# Mutating a minibinder against glutaredoxin 3

The target was glutaredoxin 3, a small redox protein from Pseudomonadota, and the starting design was a 93-residue helical minibinder.

Target sequence: MPMIEIFSGPNCGYCARAKTLLSERNLAYSDLDISHDENRRELLKRLPRSKTIPQIFIDGEHIGGCEDLEILDQKGELKRLMDPGAQV

Starting design: GGLTPEEALEEMERNGISAREAVRILDKYGDEIFDIVDLLKAGKYKEAQALAAALKLSRSEQIVVDRMVEAVYEDPLAFIYYRNYFEEAARNQ

The two are predicted to dock like this:
């Protein structure tokens, strides 16, 4: 299973959209709400000038936001993450 | 201390600036907002003023940028909080 991290926050429609997409694809993720100090500090460490949420990482690689995740999905890349070798 | 994202949007709207216009301005000047804040935190006030002046901001742009510079100076994540709130408000019109 890939390690998926979403930096999110309250009142974030794009965050909800990204999470729904991952859930629909049966991809587990860590929801890193930036209202919590630990997650806030981690986001600033990785993206010091972040201007938007969500910010999505897959296996430590920065994917971008909701639209970027949707593009990966449209290309079949999220389905590929569910390969047998990745899950078990 | 400082304004909540809701209070900041109310200020924008009182000045005739819609949530959508505020987001557009933030997207256009985001890097410069962080540059101005960095200069202010370094005590380089003349340089910050010169950078802001070089942008030749309209009245609406000046209001948004000034508010965001103040907010980001106190909290770098304020940019995200304000932009997210404004964008959600624009979508829910």
């Amino acid at each position: 299973m890939p390690m998926i991290e979403i930096f999110s926050g309250p009142n974030c429609g794009y965050c909800a959209r990204a999470k729904t997409l991952l859930s629909e694809r049966n991809l587990a993720y860590s929801d890193l709400d930036i209202s919590h100090d630990e997650n806030r500090r981690e986001l600033l460490k990785r993206l010091p000038r972040s201007k938007t949420i969500p910010q999505i990482f897959i296996d430590g690689e920065h994917i971008g936001g909701c639209e970027d995740l949707e593009i990966l999905d449209q290309k079949g890349e999220l389905k590929r993450l569910m390969d047998p070798g990745a899950q078990v | 201390g400082g304004l909540t994202p809701e209070e900041a949007l109310e200020e924008m709207e009182r000045n005739g600036i819609s949530a959508r216009e505020a987001v557009r301005i933030l997207d256009k000047y985001g890097d410069e907002i962080f540059d101005i804040v960095d200069l202010l935190k370094a005590g380089k006030y003349k340089e910050a003023q010169a950078l802001a002046a070089a942008l030749k901001l309209s009245r609406s742009e000046q209001i948004v940028v000034d508010r965001m510079v103040e907010a980001v100076y106190e909290d770098p994540l304020a940019f995200i909080y304000y932009r997210n709130y404004f964008e959600e408000a624009a979508r829910n019109q």

All structures and binding changes described here came from computation, and none was measured.

The binder met the target mainly through two helices. On helix 2, Asp31 formed a salt bridge with the target's Lys51, Asp35 and Asp38 paired with its Arg49, and Phe34 lay against both basic residues. In the loop before helix 5, Asp75 paired with the target's Arg40.

Along helix 5, Pro76, Leu77, Phe79, Ile80, Tyr81 and Arg83 covered a target surface comprising Ile34, Arg40, Leu44 and the loop from Ser50 to Ile53. Farther on, Asn84, Glu87 and Glu88 reached the target's loop around Asn11 and nearby Tyr14.

Each candidate was made from the current lead, initially the starting design, and compared with it.

## D35Q and I80L

Predicted affinity after D35Q and I80L was greatly reduced. Glutamine removed the charge that paired Asp35 with the target's Arg49, while leucine moved the branch point of a side chain fitted against target residues Ser50 to Ile53. No reliable pose emerged, and either mutation could have been responsible.

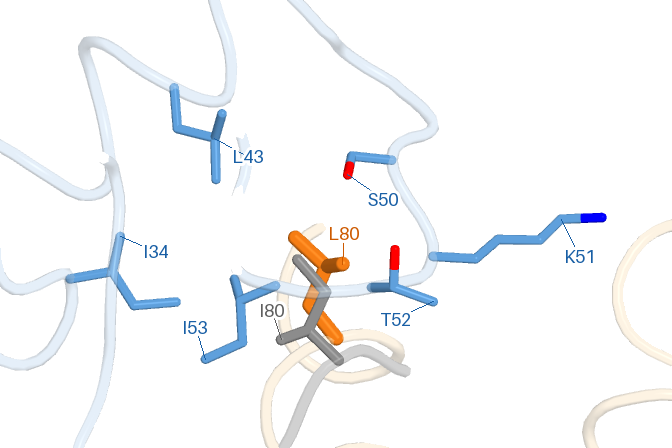
I80L near the target's Ile34, Leu43 and Ser50 to Ile53, with the old side chain gray, the new one orange and target residues blue. Here and below, any dashes link polar atoms that lie close in one sampled model; a bond that most other predictions lack is treated as absent in the text.

## L77Y and F79Y

The candidate with L77Y and F79Y was predicted to bind more weakly than the current lead. Tyr79 kept its contact with the target's Lys51. Tyr77 still met the target's Arg40 and Leu44 and hydrogen-bonded to the backbone of its Arg41, but left its Ile34. Elsewhere, Asp75 lost its salt bridge, Tyr81 its packing and Asn84 a hydrogen bond, suggesting that added bulk had shifted helix 5.

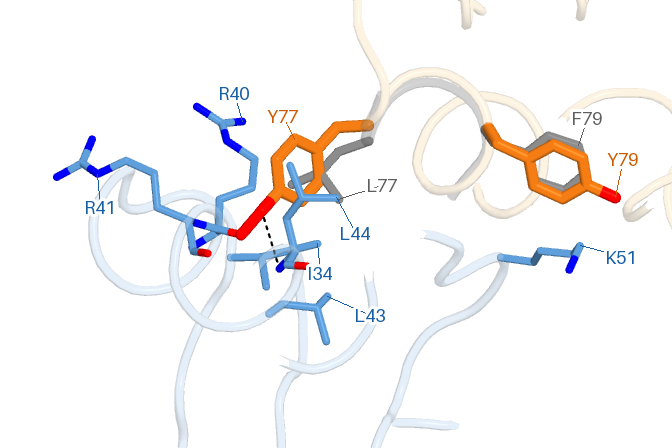
L77Y and F79Y with the target's Ile34, Arg40, Arg41, Leu44 and Lys51.

## E87K and R91F

Modelling E87K and R91F suggested essentially unchanged binding. Glu87 had rested against the target's Tyr14, which Lys87 only grazed. Arg91 had brushed the same ring, and Phe91 found no lasting contact. This end of helix 5 seemed to contribute little, and the starting design remained the lead.

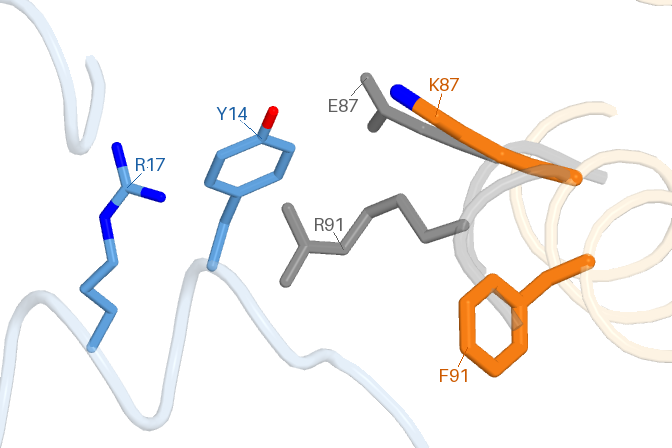
E87K and R91F beside the target's Tyr14 and Arg17.

## N84T and E88Q

Predicted affinity after N84T and E88Q improved, and this candidate became the current lead. On helix 5, Asn84 had hydrogen-bonded to the target backbone at Pro10 and Asn11, and Glu88 at Gly13. The shorter Thr84 and neutral Gln88 touched that loop only lightly. These contacts did not explain the gain, and neither mutation was tested alone.

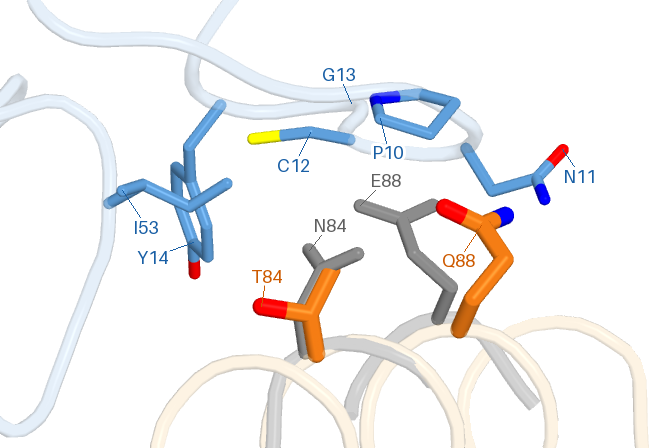
N84T and E88Q with the target's Pro10 to Tyr14 and Ile53.

## Y81D

With Y81D, the binder was predicted to bind more strongly than the current lead. Tyr81 had lain against the target's Ile34, whereas Asp81 formed a salt bridge with its Arg40, joining Asp75 there. Leu77 gained packing against the target's Leu43 and a backbone hydrogen bond with its Arg40, and Asp31 gained a backbone hydrogen bond with its Arg49.

A small acid probably both complemented the arginine and let the helix settle better. Y81D was carried forward alongside N84T and E88Q.

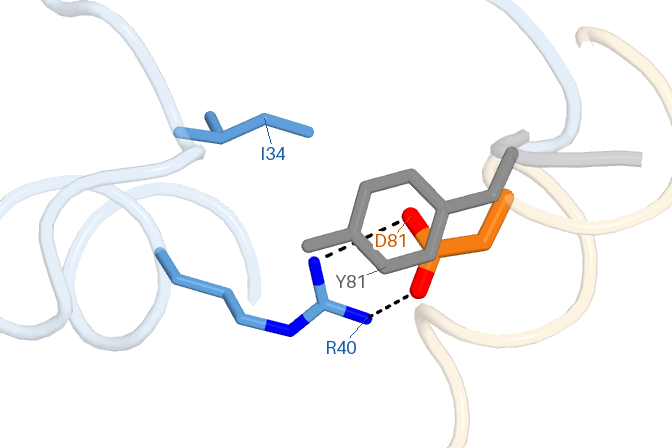
Y81D with the target's Ile34 and Arg40.

## Y73P and L77I

Modelling Y73P and L77I suggested far poorer binding, and no dependable pose was found. Tyr73 had made no persistent target contact, but it sat in helix 4, which proline could distort because it lacks a backbone NH. Isoleucine also reshaped the side chain that had fitted against the target's Arg40, Leu43 and Leu44. This candidate could not separate the two effects.

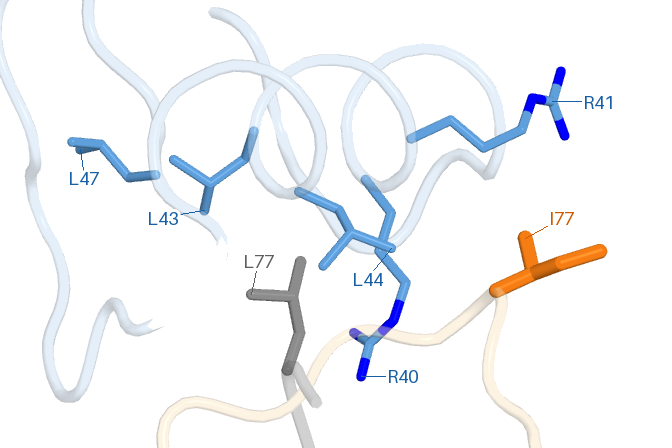
L77I superimposed on the earlier design's pose, near the target's Arg40, Arg41, Leu43, Leu44 and Leu47.

## D31Q and D35Q

Predicted affinity after D31Q and D35Q fell sharply. Gln31 merely grazed the target's Lys51, without the aspartate's salt bridge or its backbone hydrogen bond with the target's Arg49. Gln35 no longer held that arginine. Amides can form hydrogen bonds but carry no charge, so the result suggested that this basic loop needed acidic partners.

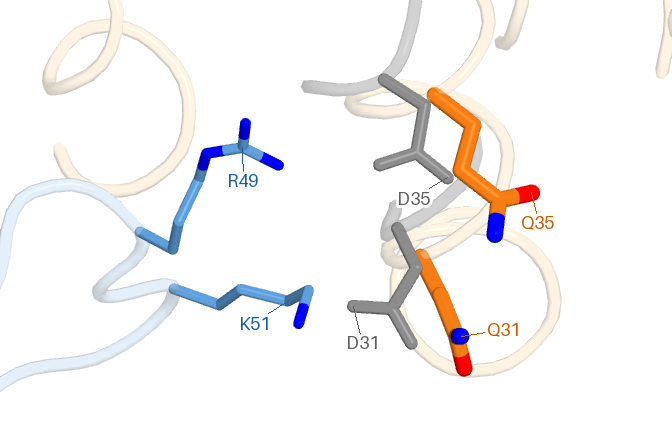
D31Q and D35Q opposite the target's Arg49 and Lys51.

## G30M and I80L

The candidate with G30M and I80L was predicted to bind far more weakly than the current lead. Gly30, on helix 2, had just touched the target's Lys51, and methionine may have crowded that spot. Leucine again replaced the isoleucine lying against target residues Ser50 to Ile53. Without a trustworthy pose, the new contacts could not be read.

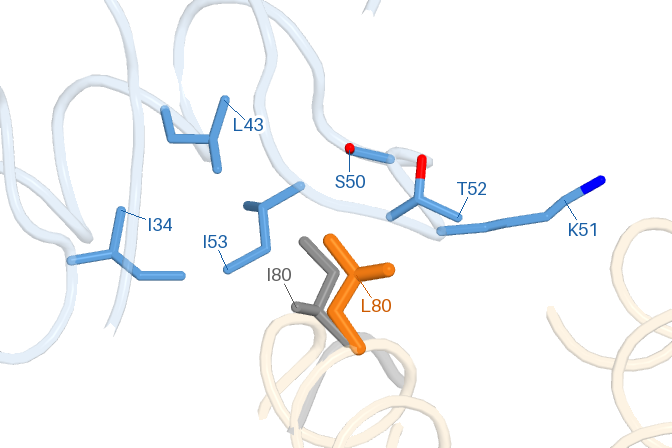
I80L superimposed on the earlier design's pose, near the target's Ile34, Leu43 and Ser50 to Ile53.

## F34Q

Modelling F34Q suggested much poorer binding. Phe34 had lain against the target's Arg49 and Lys51, but Gln34 reached only the arginine. A new hydrogen bond from Gln88 to the backbone of the target's Gly13 did not compensate. An aromatic ring offers a broad face to the long side chains of arginine and lysine, which a flexible amide probably could not replace.

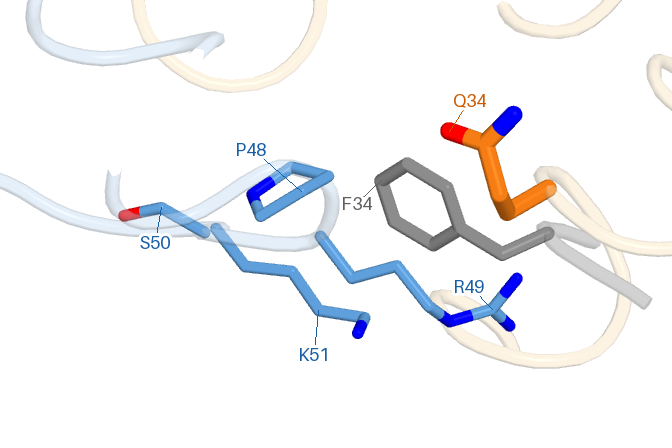
F34Q against the target's Pro48 to Lys51.

## D35E and P76I

Predicted affinity after D35E and P76I was reduced. Ile76, at the start of helix 5, met the target's Leu44 as proline had. Glu35 kept its negative charge but lost the salt bridge with the target's Arg49, and Asp31 lost its backbone hydrogen bond. Side-chain length may therefore have mattered at position 35, although replacing the rigid proline could also have contributed.

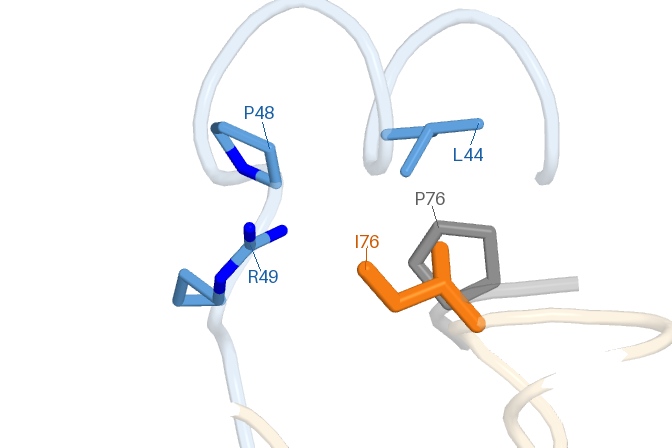
P76I with the target's Leu44, Pro48 and Arg49.

## F34Y

With F34Y, the binder was predicted to bind more weakly than the current lead. Tyrosine preserved the packing against the target's Arg49 and Lys51 and added a hydrogen bond to the backbone of its Ser50, while Asp31 lost its backbone hydrogen bond. Keeping the ring plausibly made this milder than F34Q, but accommodating a hydroxyl may have cost more than the new bond returned.

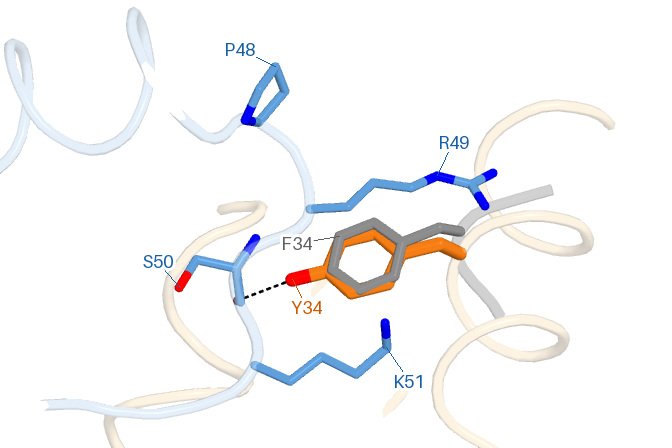
F34Y against the target's Pro48 to Lys51.

## L77I

Modelling L77I alone suggested far poorer binding. Ile77 still met the target's Arg40, Leu43 and Leu44 and also reached its Ile34, but the backbone hydrogen bonds of both residue 77 and Asp31 disappeared. Isoleucine branches closer to the backbone than leucine, which may have changed how helix 5 was seated. This mutation could by itself account for a large loss in the earlier pairing with Y73P.

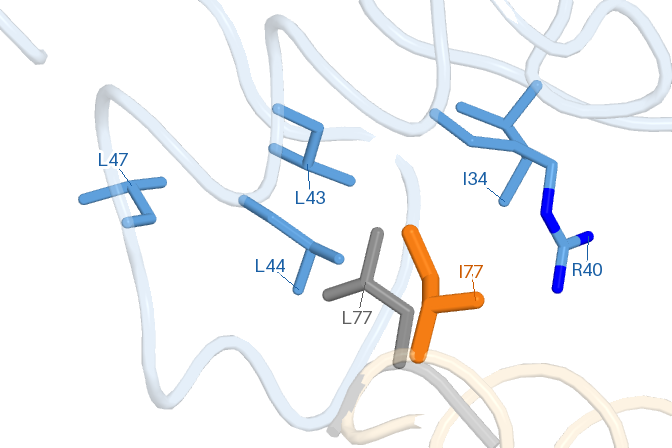
L77I among the target's Ile34, Arg40, Leu43, Leu44 and Leu47.

## F34H and D81Y

Predicted affinity after F34H and D81Y was greatly reduced. The smaller, more polar His34 touched the target's Arg49 but not its Lys51. Tyr81 returned to the target's Ile34, packing there and hydrogen-bonding to its backbone, at the expense of the salt bridge with its Arg40. Leu77 also lost the contacts it had gained with Y81D. Reversing that favorable mutation probably explained some of the decline, leaving histidine's share uncertain.

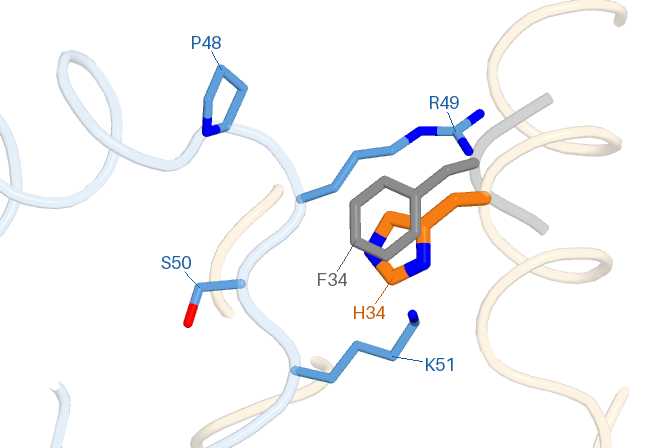
F34H against the target's Pro48 to Lys51.

## D31R and L77F

The candidate with D31R and L77F was predicted to bind much more weakly than the current lead. Arg31 brought positive charge to an already basic loop, lost the salt bridge with the target's Lys51 and only skimmed its Arg49. Phe77 covered the target's Ile34, Arg40, Leu43 and Leu44 but lacked the backbone hydrogen bond seen with leucine. Charge repulsion and excess bulk were both plausible causes.

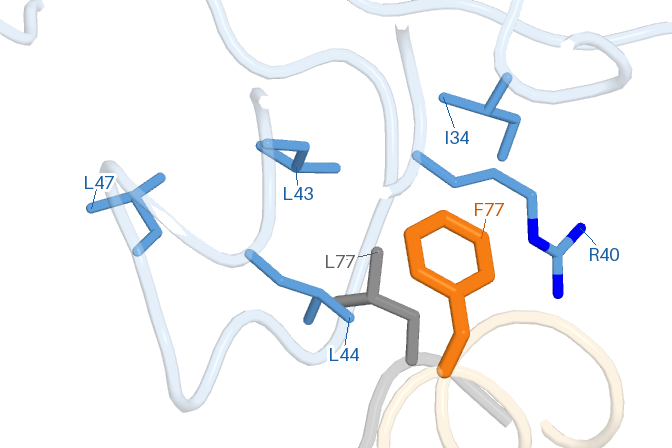
L77F among the target's Ile34, Arg40, Leu43, Leu44 and Leu47.

## D38K and I80L

Modelling D38K and I80L suggested far poorer binding. Asp38 had paired with the target's Arg49, whereas the like-charged Lys38 made no sustained contact. Leu80 retained the packing along target residues Ser50 to Ile53 and extended to the target's Ile34, while Leu77 lost its backbone hydrogen bond. The charge reversal offered a ready explanation, but an effect of leucine could not be excluded.

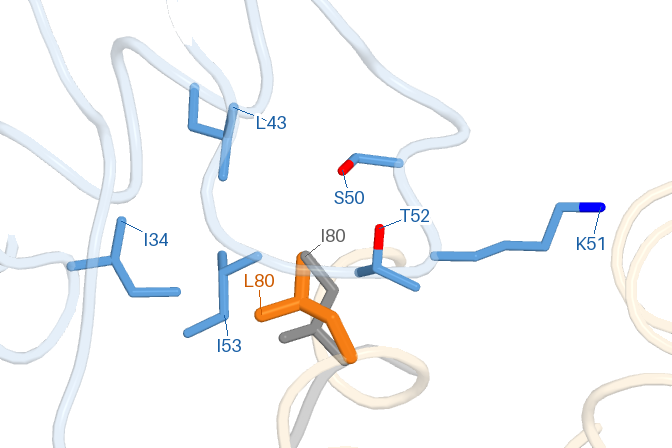
I80L with the target's Ile34, Leu43 and Ser50 to Ile53.

## D35A

Predicted affinity after D35A was reduced. Alanine scarcely reached the target's Arg49, so the salt bridge was gone, as was the backbone hydrogen bond of Asp31. Because alanine suits a helix well, this single mutation pointed to the aspartate's interaction with the target as the likely source of the difference.

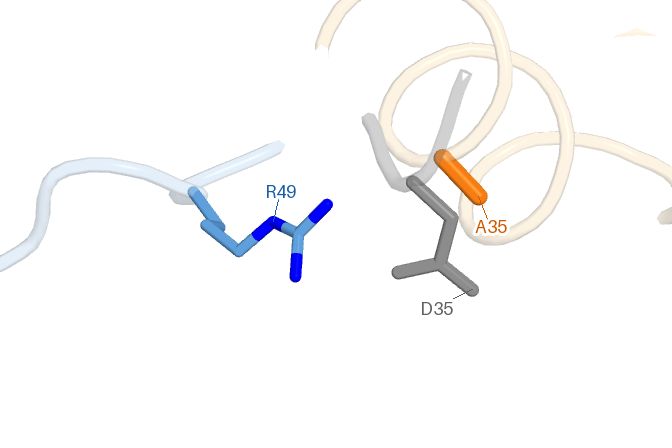
D35A opposite the target's Arg49.

## F79I

With F79I, the binder was predicted to bind about as strongly as the current lead, and the mutation was not retained. Ile79 lay against the target's Lys51 as phenylalanine had, so an aliphatic side chain seemed sufficient here. Asp31 again lost its backbone hydrogen bond, suggesting that this loss alone did not explain the earlier declines.

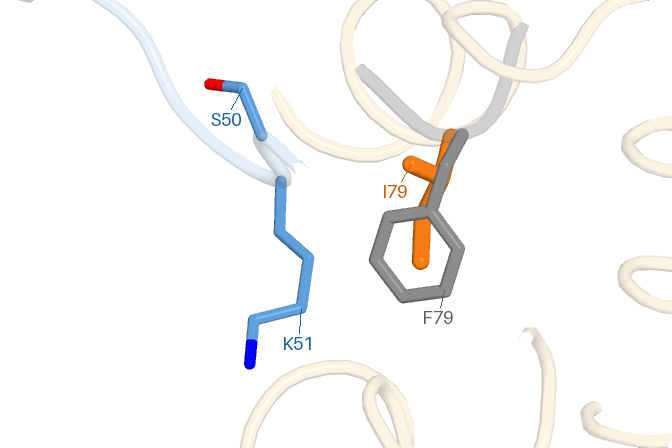
F79I beside the target's Ser50 and Lys51.

## The final design

The best design carried Y81D, N84T and E88Q. It was predicted to bind far better than the starting design, and its interface was modelled with confidence.

Final sequence: GGLTPEEALEEMERNGISAREAVRILDKYGDEIFDIVDLLKAGKYKEAQALAAALKLSRSEQIVVDRMVEAVYEDPLAFIDYRTYFEQAARNQ

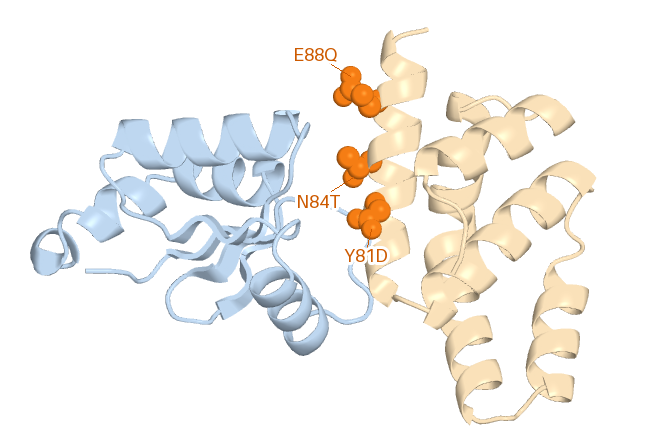
The whole final complex, with the target pale blue, the binder pale orange and the side chains that differ from the start shown as orange spheres.

## What this target wants from a binder

The predictions favored acidic side chains facing the target's basic residues: Asp31, Asp35 and Asp38 against its Arg49 and Lys51, and Asp75 and Asp81 against its Arg40. Single mutations supported aspartate at positions 35 and 81, while the evidence at 31 and 38 came from paired mutations, and Asp75 was never varied.

They also favored particular hydrophobic shapes. Phe34 suited the target's Arg49 and Lys51 better than glutamine or tyrosine, and Leu77 suited its Arg40, Leu43 and Leu44 far better than isoleucine. Ile80 was the safer choice along the target's Ser50 to Ile53, since every candidate with leucine there fared badly, although always with a second mutation. Position 79 accepted isoleucine, positions 87 and 91 tolerated a joint change, and Thr84 with Gln88 was preferred as a pair despite making only light contact.

On these predictions, a designer should avoid neutralizing or reversing the acids of helix 2 and be wary of aromatic rings at positions 77 and 81. Neither a conservative substitution nor an extra hydrogen bond could be relied on to preserve predicted affinity.